# Tuning an antibody against a thioredoxin fold protein

The target is a thioredoxin fold domain-containing protein from Acytosteliaceae. The binding site centres on a helix near the start of its sequence, with a neighbouring strand and nearby loops.

Target sequence: MAKQTLRITSTDQFESTVAQALATSDPVFVVFISTLNEDGIFWCPDCRVSDPVFKKAFDELENYCLVECAIQRDGYKGNPEHPYRTHPRIQLKGIPTLMSWKQDTQSKFAEDECGNFEKVSAFLKANL

Starting antibody Fv: VH: QVQLVQSGGGLVKPGGSLRLSCAASGFSISKDIMSWIRQAPGKGLEWVSDIIARLNRKEYADFVKGRLTISRDNVKNSMYLHMNSLRVEDTAVYYCARRNLRGTVWGQGTLVTVSA VL: EIVMTQSPGTLSLSPGETATLSCRASQMGPFNLVAWYQQRRGQAPRLLIYGASNRATDTPDRFRGSGSGTDFILTISRLEPEDFAVYYCQYNFVFSATFGQGTKLEIK

Here is the predicted structure of the unmutated complex.
């Protein structure tokens, strides 16, 4: 079985983590998702909807590495200088966001459609 | 079964050259990280070099200083360590290895002795 | 660069006892990418544990890896004669595969 998820909570871990994923796996996907609040649920309501969709869609794949980038509300909301927003290859507009990540290229799934299983599944399959 | 079989070691004078070979079976070297790791007599393990196939990159330890060069031949499913300007302190058993997220699988080791 | 420091350097125990071997990383990596290897005299190293706590294929269940962050432990319960060997930890990162200096487990 060659399914793996690498979870990070700090933006300064991003480059080393995607490099690790790319060195050991193909395909590589990246998801930007909120952290959990004090009640143990995602602080971002859209992440609550998309999380089970992502889980179901990735369960259909046999081989991948997923880099899961958890985003703290503090330092992100209302901050145009957040490292994921300013990153030249990410340019994060909102969460959740799903991406396919290659050594020199990337593809970004429409963030407002992350609750749509059929479209998420099609995006994953197109980027195998 | 995954197997790494090494050859090419021996005795050489300081300043000399050798080529170490590592033949792989049971997996493709074109997709995994391949490494050279050495062990001086009575000492610990010391990483020498990687070839990272998926990134088309080669990495070397600082002590190498251009004297040792890693290469691969995907047709023969083999990796090589080209050793030049050898010094007495390069005397060691040299292991080839395949590295992935599940750790390292090792070849049997090849002794290189550098002595006047 | 992450430096791995092992302790103790030598551990003297008898068969049947429990060995506890430590490995410390000089800084916290993004994951618990620590592997443990056994090297018996005259042999190549053998993978025991990967990802800090996962036993490799054919690793007996008396070998247990644990730890996170910068501190990692290999525990060997009910020591057998064949377990008396040198043990190395490694931080298995794609751009630097640094090893600890080793812990020799010797028979008392």
């Amino acid at each position: 079985m060659a399914k793996q998820t690498l979870r990070i909570t700090s933006t300064d871990q991003f480059e080393s983590t995607v490099a690790q994923a790319l060195a050991t796996s193909d395909p590589v996907f990246v998801v930007f998702i909120s952290t959990l609040n004090e009640d143990g649920i995602f602080w971002c309501p859209d992440c609550r909807v998309s999380d089970p969709v992502f889980k179901k869609a990735f369960d259909e794949l046999e081989n991948y590495c997923l880099v899961e980038c958890a985003i703290q509300r503090d330092g992100y909301k209302g901050n145009p200088e957040h490292p994921y927003r300013t990153h030249p290859r990410i340019q994060l507009k909102g969460i959740p966001t799903l991406m396919s990540w290659k050594q020199d290229t990337q593809s970004k799934f429409a963030e407002d459609e992350c609750g749509n299983f059929e479209k998420v599944s099609a995006f994953l399959k197109a980027n195998l | 079964q995954v197997q790494l079989v090494q050859s090419g070691g021996g005795l050489v004078k300081p300043g000399g050259s050798l080529r170490l070979s590592c033949a792989a079976s049971g997996f493709s070297i074109s997709k995994d990280i391949m490494s050279w790791i050495r062990q001086a007599p009575g000492k610990g393990l010391e990483w020498v070099s990687d070839i990272i196939a998926r990134l088309n990159r080669k990495e070397y330890a600082d002590f190498v200083k251009g004297r040792l060069t890693i290469s691969r031949d995907n047709v023969k499913n083999s990796m090589y360590l080209h050793m030049n300007s050898l010094r007495v302190e390069d005397t060691a058993v040299y292991y080839c290895a395949r590295r992935n997220l599940r750790g390292t699988v090792w070849g049997q080791g090849t002794l290189v002795t550098v002595s006047a | 660069e992450i430096v791995m420091t092992q302790s103790p350097g030598t551990l003297s125990l008898s068969p049947g006892e429990t060995a506890t071997l430590s490995c410390r990383a000089s800084q916290m990596g993004p994951f618990n990418l620590v592997a443990w290897y056994q090297q018996r005299r005259g042999q190549a190293p053998r993978l025991l544990i990967y990802g800090a706590s996962n036993r490799a294929t054919d690793t007996p269940d008396r070998f247990r890896g644990s730890g996170s962050g910068t501190d990692f432990i290999l525990t060997i319960s009910r020591l057998e004669p064949e377990d008396f060997a040198v043990y190395y930890c490694q931080y298995n990162f794609v751009f630097s595969a640094t090893f600890g200096q080793g812990t020799k487990l010797e028979i008392k």

Every structure and outcome here is a computational prediction, untested by experiment. Numbering runs sequentially along each chain rather than following an antibody scheme. Binder residues are marked heavy or light, and all others belong to the target. The baseline is the best design so far.

## 1. Heavy p.Arg54Gly

Problem: Which way, if any, does heavy p.Arg54Gly move binding?

Solution: Downward, in the prediction. This CDR-H2 arginine rests against Leu22, Ala23 and Thr24, where the helix ends. With glycine, the antibody cannot be placed reliably, perhaps because that support is gone. The baseline stands.

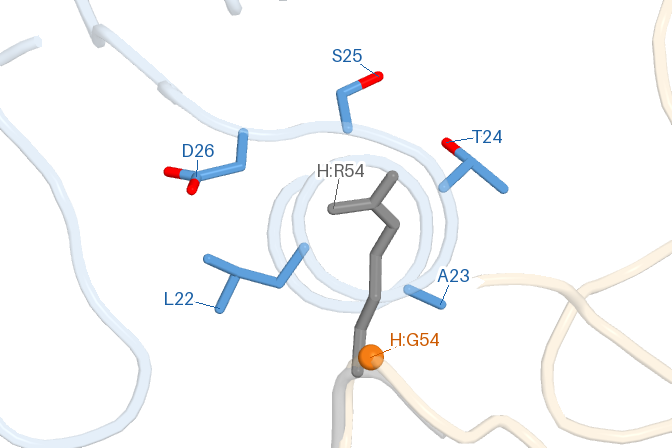
Heavy p.Arg54Gly overlaid on the earlier pose, with the old residue gray, the new orange and target Leu22 to Asp26 blue. Throughout, dashed lines are the polar contacts of just the one model drawn; only those that persist from model to model count as bonds in the text.

## 2. Heavy p.Arg54Tyr

Problem: Suppose heavy p.Arg54Tyr is present. Is this a poorer binder?

Solution: Yes, it is predicted to be. Arginine's helix contacts again give way to an uncertain pose, suggesting that bulk alone cannot replace it. Arginine stays.

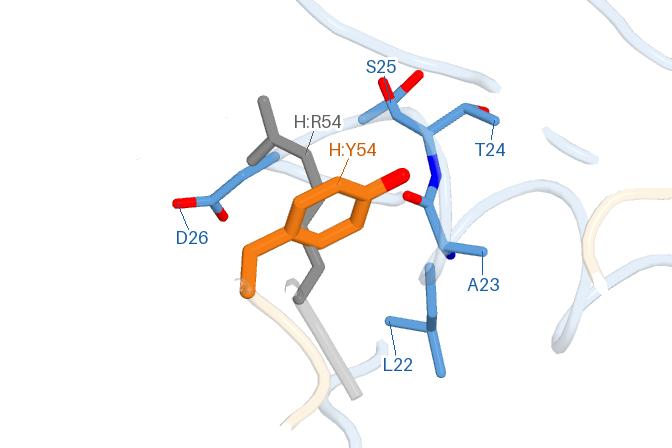
Heavy p.Arg54Tyr overlaid on the earlier pose, beside target Leu22 to Asp26.

## 3. Light p.Pro30Asn

Problem: Does light p.Pro30Asn improve the binder?

Solution: It appears so in the model, and the mutation is kept. In CDR-L1, proline only grazes Arg7 and Gln13. Asparagine lies against Gln13 and hydrogen-bonds to Ser16 and Thr17, whose hydroxyls plausibly suit its amide. Light Leu33 also gains contact with Gln20, while light Phe31 loses Ile8.

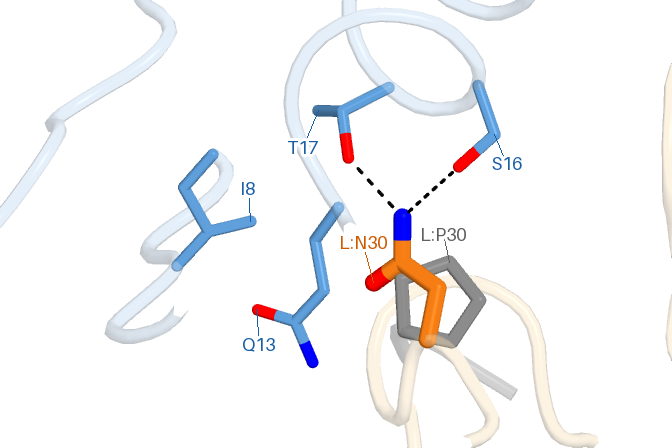
Light p.Pro30Asn with target Gln13, Ser16 and Thr17.

## 4. Heavy p.Asn100Lys / light p.Asn30Val

Problem: What does heavy p.Asn100Lys / light p.Asn30Val do to binding?

Solution: It severely impairs predicted binding, and both mutations are dropped. Heavy Asn100, in CDR-H3, only skims Thr24, whereas light Asn30 makes hydrogen bonds that valine's side chain cannot. No dependable pose emerges, and either mutation could be responsible.

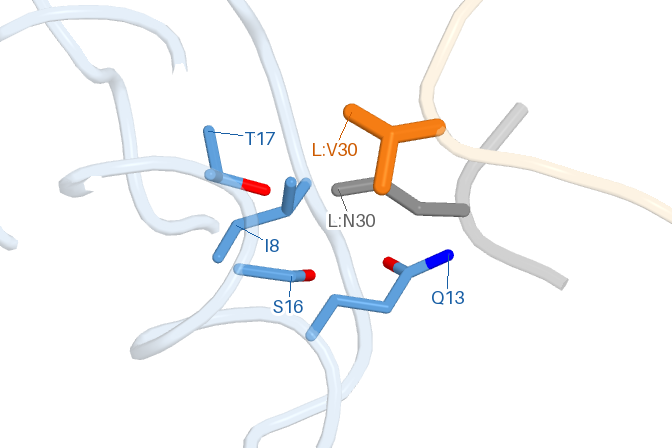
Light p.Asn30Val with target Gln13, Ser16 and Thr17.

## 5. Light p.Leu33Phe

Problem: Is light p.Leu33Phe worth synthesizing for tighter binding?

Solution: Likely so: predicted binding improves, giving a new baseline. Both side chains sit against Gln20 from CDR-L1. The flat ring may cover that glutamine better than branched leucine does.

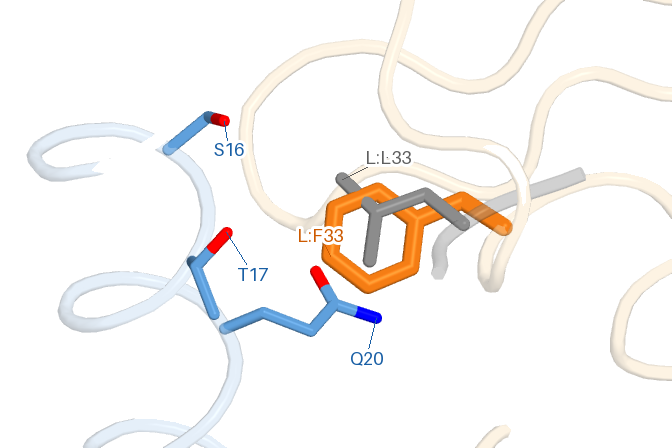
Light p.Leu33Phe with target Ser16, Thr17 and Gln20.

## 6. Heavy p.Ile33Val / light p.Gly29Ala

Problem: What is the verdict on heavy p.Ile33Val / light p.Gly29Ala?

Solution: Favourable; computed binding rises, and both carry forward. In CDR-H1, valine merely brushes Ala23 and Thr24, where isoleucine packs. In CDR-L1, alanine grazes Gln13 just as glycine does. Light Val94 loses Ala19 and Ala23. These contacts do not explain the gain, and neither mutation can be credited alone.

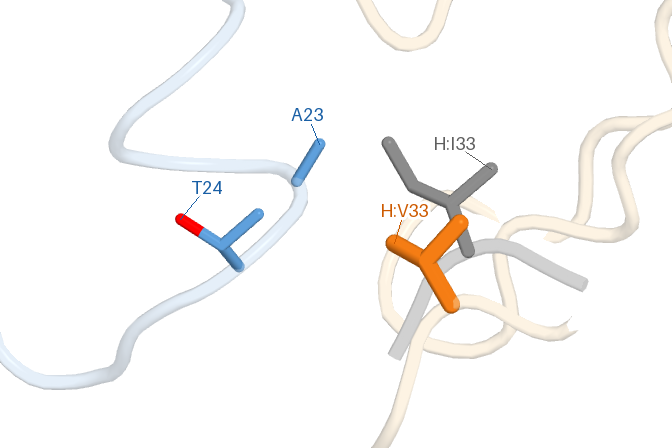
Heavy p.Ile33Val with target Ala23 and Thr24.

## 7. Light p.Phe31Asn

Problem: In what direction, if any, does light p.Phe31Asn move binding?

Solution: Upward, by prediction, so it joins the baseline. By now this CDR-L1 phenylalanine hardly reaches Arg7, and asparagine makes no lasting target contact. Light Val94 regains Ala23. A polar side chain may suit the loop better than an underused hydrophobic ring.

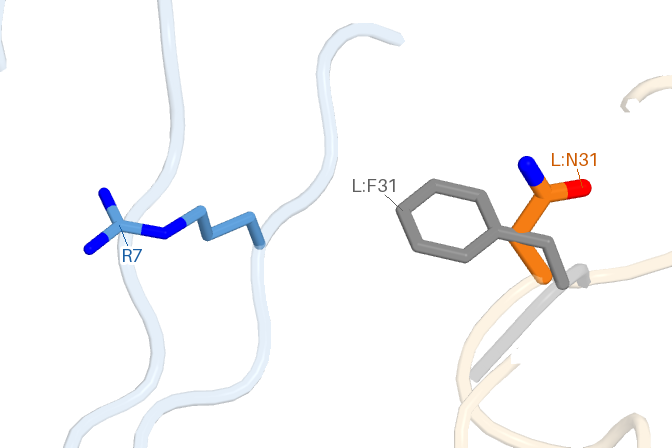
Light p.Phe31Asn with target Arg7.

## 8. Heavy p.Ile52Glu

Problem: Suppose the antibody carries heavy p.Ile52Glu. Does it bind more poorly?

Solution: Yes, far more poorly in the model, so isoleucine stays. Both CDR-H2 side chains meet Ala23, but placing a charge against its methyl group probably costs favourable interactions with water. Heavy Leu55 also loses Leu22, although heavy Asn100 gains Thr24 and heavy Leu101 gains Gln20.

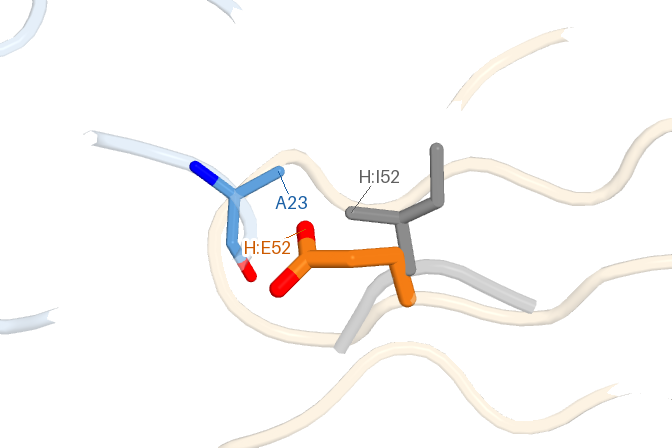
Heavy p.Ile52Glu with target Ala23.

## 9. Light p.Asn32Ile / p.Phe33Ile

Problem: Is the binder improved by light p.Asn32Ile / p.Phe33Ile?

Solution: It appears not; predicted binding worsens and the baseline holds. Light Asn32 touches Leu6 and hydrogen-bonds to the Arg7 backbone, while its replacement meets Thr17 instead. Light Ile33 keeps the ring's partners, Ser16 and Gln20. Elsewhere, light Asn30 gains hydrogen bonds to Gln13, but heavy Arg102 loses its bond to the Lys3 backbone. Releasing the strand may hurt, though the mutations are not separated.

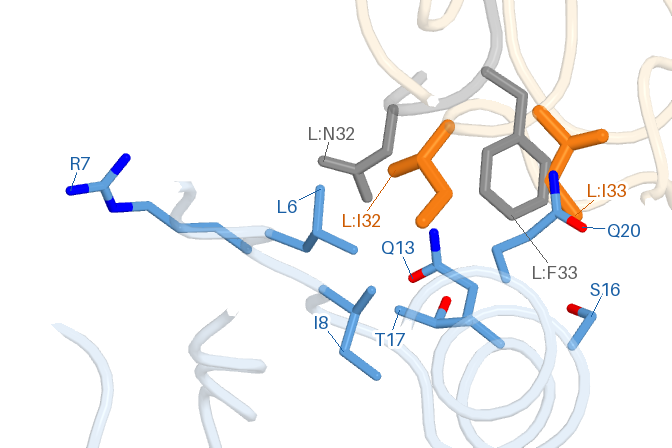
Light p.Asn32Ile / p.Phe33Ile with target Leu6, Arg7, Ser16, Thr17 and Gln20.

## 10. Heavy p.Leu55Tyr

Problem: How does heavy p.Leu55Tyr affect binding?

Solution: It leaves modelled binding about unchanged, so leucine stays in CDR-H2. Tyrosine retains Leu22 and Ala23, reaches Gln103 and hydrogen-bonds to the Ala19 backbone. The cost of burying its hydroxyl may offset those additions.

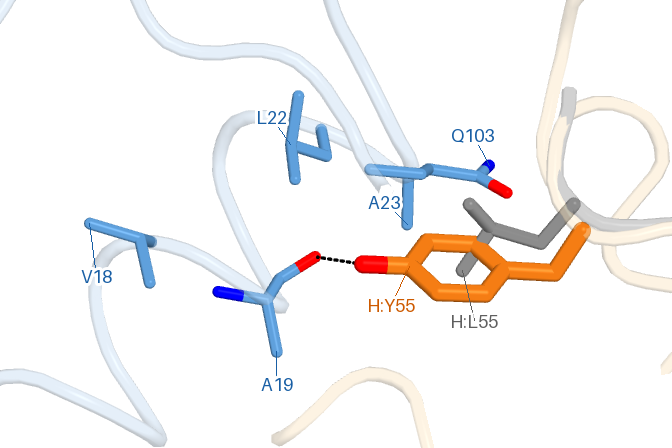
Heavy p.Leu55Tyr with target Ala19, Leu22, Ala23 and Gln103.

## 11. Light p.Tyr50Phe

Problem: Is light p.Tyr50Phe worth making for tighter binding?

Solution: Probably not; predicted binding looks much the same, and the baseline remains. This framework tyrosine only brushes Gln4, and phenylalanine has no persistent contact, so the hydroxyl seems to contribute little.

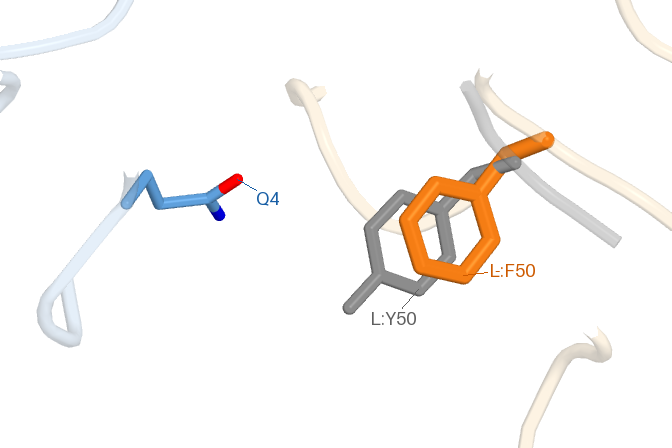
Light p.Tyr50Phe with target Gln4.

## 12. Heavy p.Arg99Leu

Problem: What verdict does heavy p.Arg99Leu earn?

Solution: Favourable; predicted binding goes up, and leucine is adopted. Neither CDR-H3 side chain steadily touches the target. Light Phe95 gains Ala23, while heavy Leu101 loses Leu6, Thr24 and Cys65. The benefit may come indirectly from loop shape, but the contacts leave it unexplained.

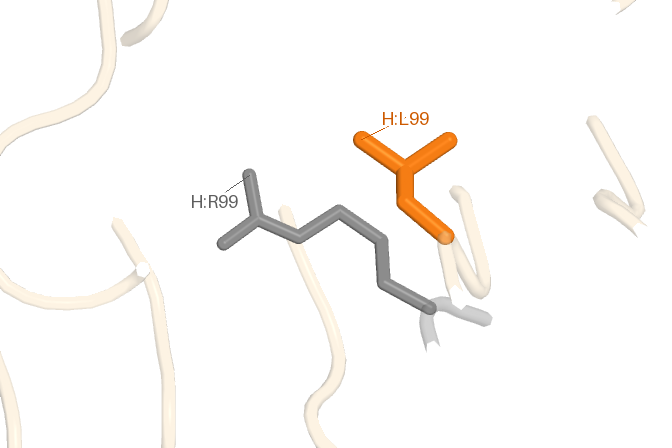
Heavy p.Arg99Leu, with no target residue near enough to draw.

## 13. Heavy p.Arg54Thr / p.Arg102Trp

Problem: Which way, if any, does heavy p.Arg54Thr / p.Arg102Trp shift binding?

Solution: Downward, as computed, so neither is kept. Threonine holds Ala23 and hydrogen-bonds to the Leu22 and Ala23 backbone, but gives up arginine's Thr24 and Ser25. In CDR-H3, tryptophan trades a faint touch on Ala2 for packing against Gln4. Heavy Leu55 loses Gln103. Threonine's shorter reach may matter, but its effect is not isolated.

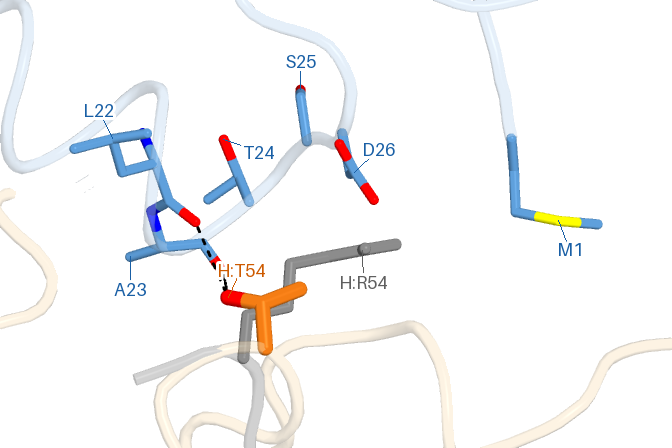
Heavy p.Arg54Thr with target Leu22 to Asp26.

## 14. Heavy p.Val33Thr / light p.Phe33Gln

Problem: Suppose heavy p.Val33Thr / light p.Phe33Gln is introduced. Is the binder poorer?

Solution: Yes, much poorer by prediction, and the baseline stands. Threonine replaces valine's packing against Ala23 with a hydrogen bond to its backbone. Glutamine bonds to Gln4 and Gln20 but loses the ring's Ser16 contact. The pose shifts, and heavy Arg54 leaves Ala23, Thr24 and Ser25 for Leu22 and a salt bridge with Asp26. Together, the new polar links seem a poor exchange for the earlier fit.

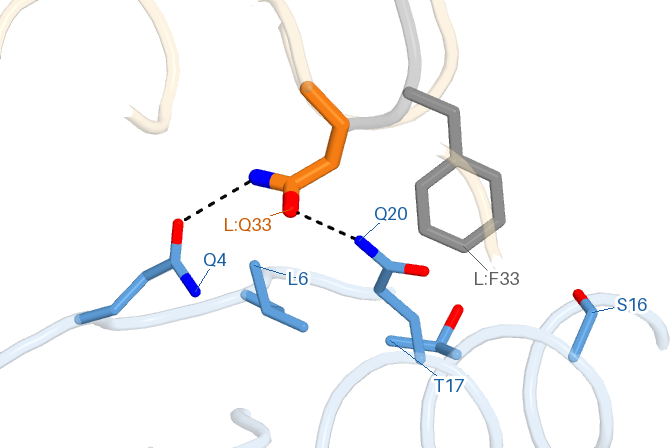
Light p.Phe33Gln with target Gln4, Ser16 and Gln20.

## 15. Light p.Asn30Asp

Problem: Does light p.Asn30Asp make a better binder?

Solution: Apparently not; modelled binding worsens, so asparagine stays. Aspartate still hydrogen-bonds to Thr17 and now bonds to Gln13. However, light Ala29 loses its backbone bond to Gln13, and light Phe33 loses Ser16. This uncharged patch may prefer a neutral amide, which can both donate and accept hydrogen bonds.

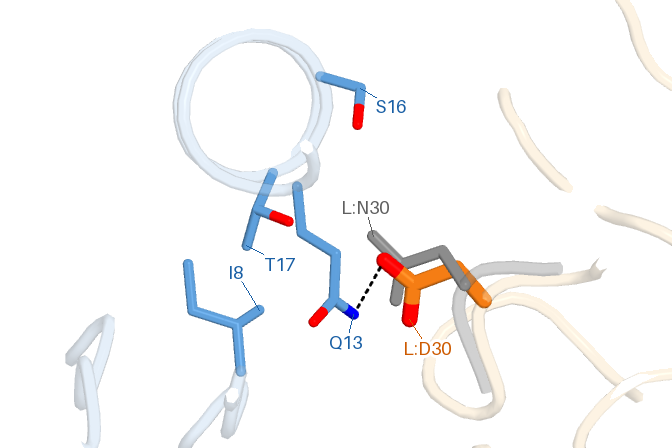
Light p.Asn30Asp with target Gln13, Ser16 and Thr17.

## 16. Light p.Asn32Gln

Problem: What does light p.Asn32Gln do to binding?

Solution: It sharply impairs predicted binding and is discarded. Glutamine keeps Leu6 but loses the hydrogen bond to the Arg7 backbone, as isoleucine does in trial 9. The extra methylene probably misplaces the amide. Heavy Val33 also loses Ala23, and heavy Leu55 loses Gln103.

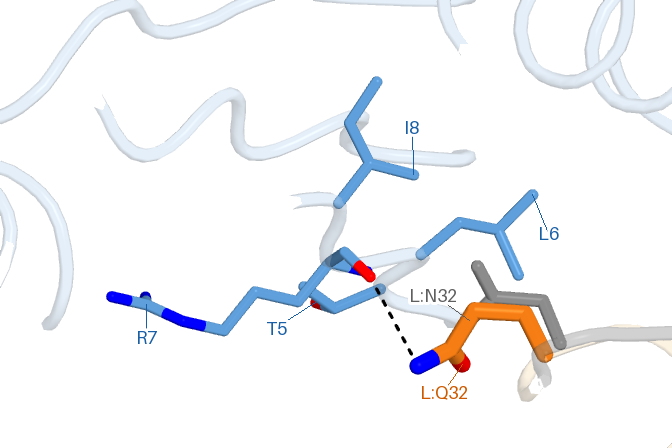
Light p.Asn32Gln with target Thr5 to Ile8.

## 17. Heavy p.Arg54Val

Problem: Is heavy p.Arg54Val worth synthesizing for tighter binding?

Solution: No, it is expected to bind far worse, and arginine stays. Arginine spans Ala23, Thr24 and Ser25, whereas valine scarcely reaches Leu22 and Ala23. Heavy Val33 and heavy Leu55 shed contacts too. Alongside glycine, tyrosine and threonine, this suggests a need for arginine's flexible length, its charge, or both.

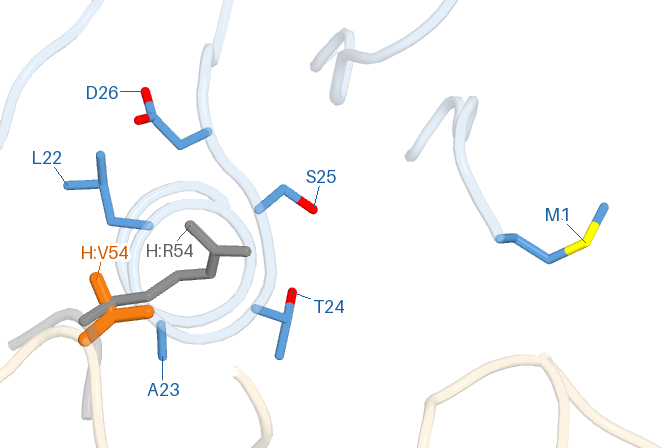
Heavy p.Arg54Val with target Leu22 to Asp26.

## What this target wants

The best design comes from trial 12 and is predicted to bind far better than the start, with a confidently modelled interface. It carries heavy p.Ile33Val / p.Arg99Leu and light p.Gly29Ala / p.Pro30Asn / p.Phe31Asn / p.Leu33Phe.

Final sequence: VH: QVQLVQSGGGLVKPGGSLRLSCAASGFSISKDVMSWIRQAPGKGLEWVSDIIARLNRKEYADFVKGRLTISRDNVKNSMYLHMNSLRVEDTAVYYCARLNLRGTVWGQGTLVTVSA VL: EIVMTQSPGTLSLSPGETATLSCRASQMANNNFVAWYQQRRGQAPRLLIYGASNRATDTPDRFRGSGSGTDFILTISRLEPEDFAVYYCQYNFVFSATFGQGTKLEIK

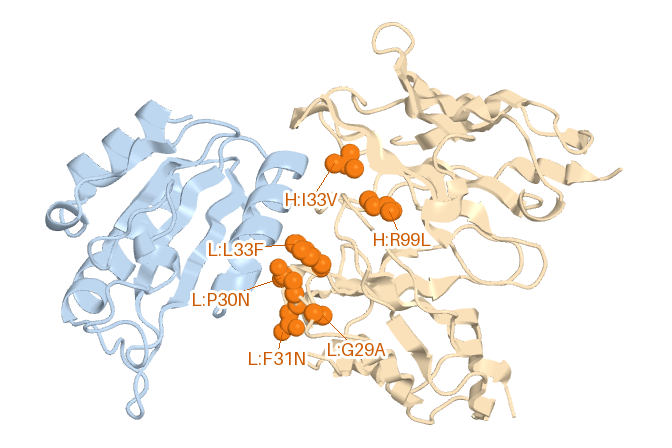
The final complex, with the target pale blue, the binder pale orange and side chains changed from the start as orange spheres.

Around Ala23, the predictions favour nonpolar packing from heavy Val33, heavy Ile52, heavy Leu55 and light Phe95, with the long heavy Arg54 reaching to Ser25. At mid-helix, they favour an aromatic light Phe33 against Ser16 and Gln20, while the CDR-L3 backbone hydrogen-bonds to Gln20. Short, neutral amides suit the polar anchors: light Asn30 for Thr17, and light Asn32 for the Arg7 backbone. Away from direct contact, light Asn31 and heavy Leu99 are preferred.

The predictions argue against replacing heavy Arg54, lengthening light Asn32, or putting an acid at heavy 52 or light 30. They also favour preserving the existing fit over trading it for extra hydrogen bonds.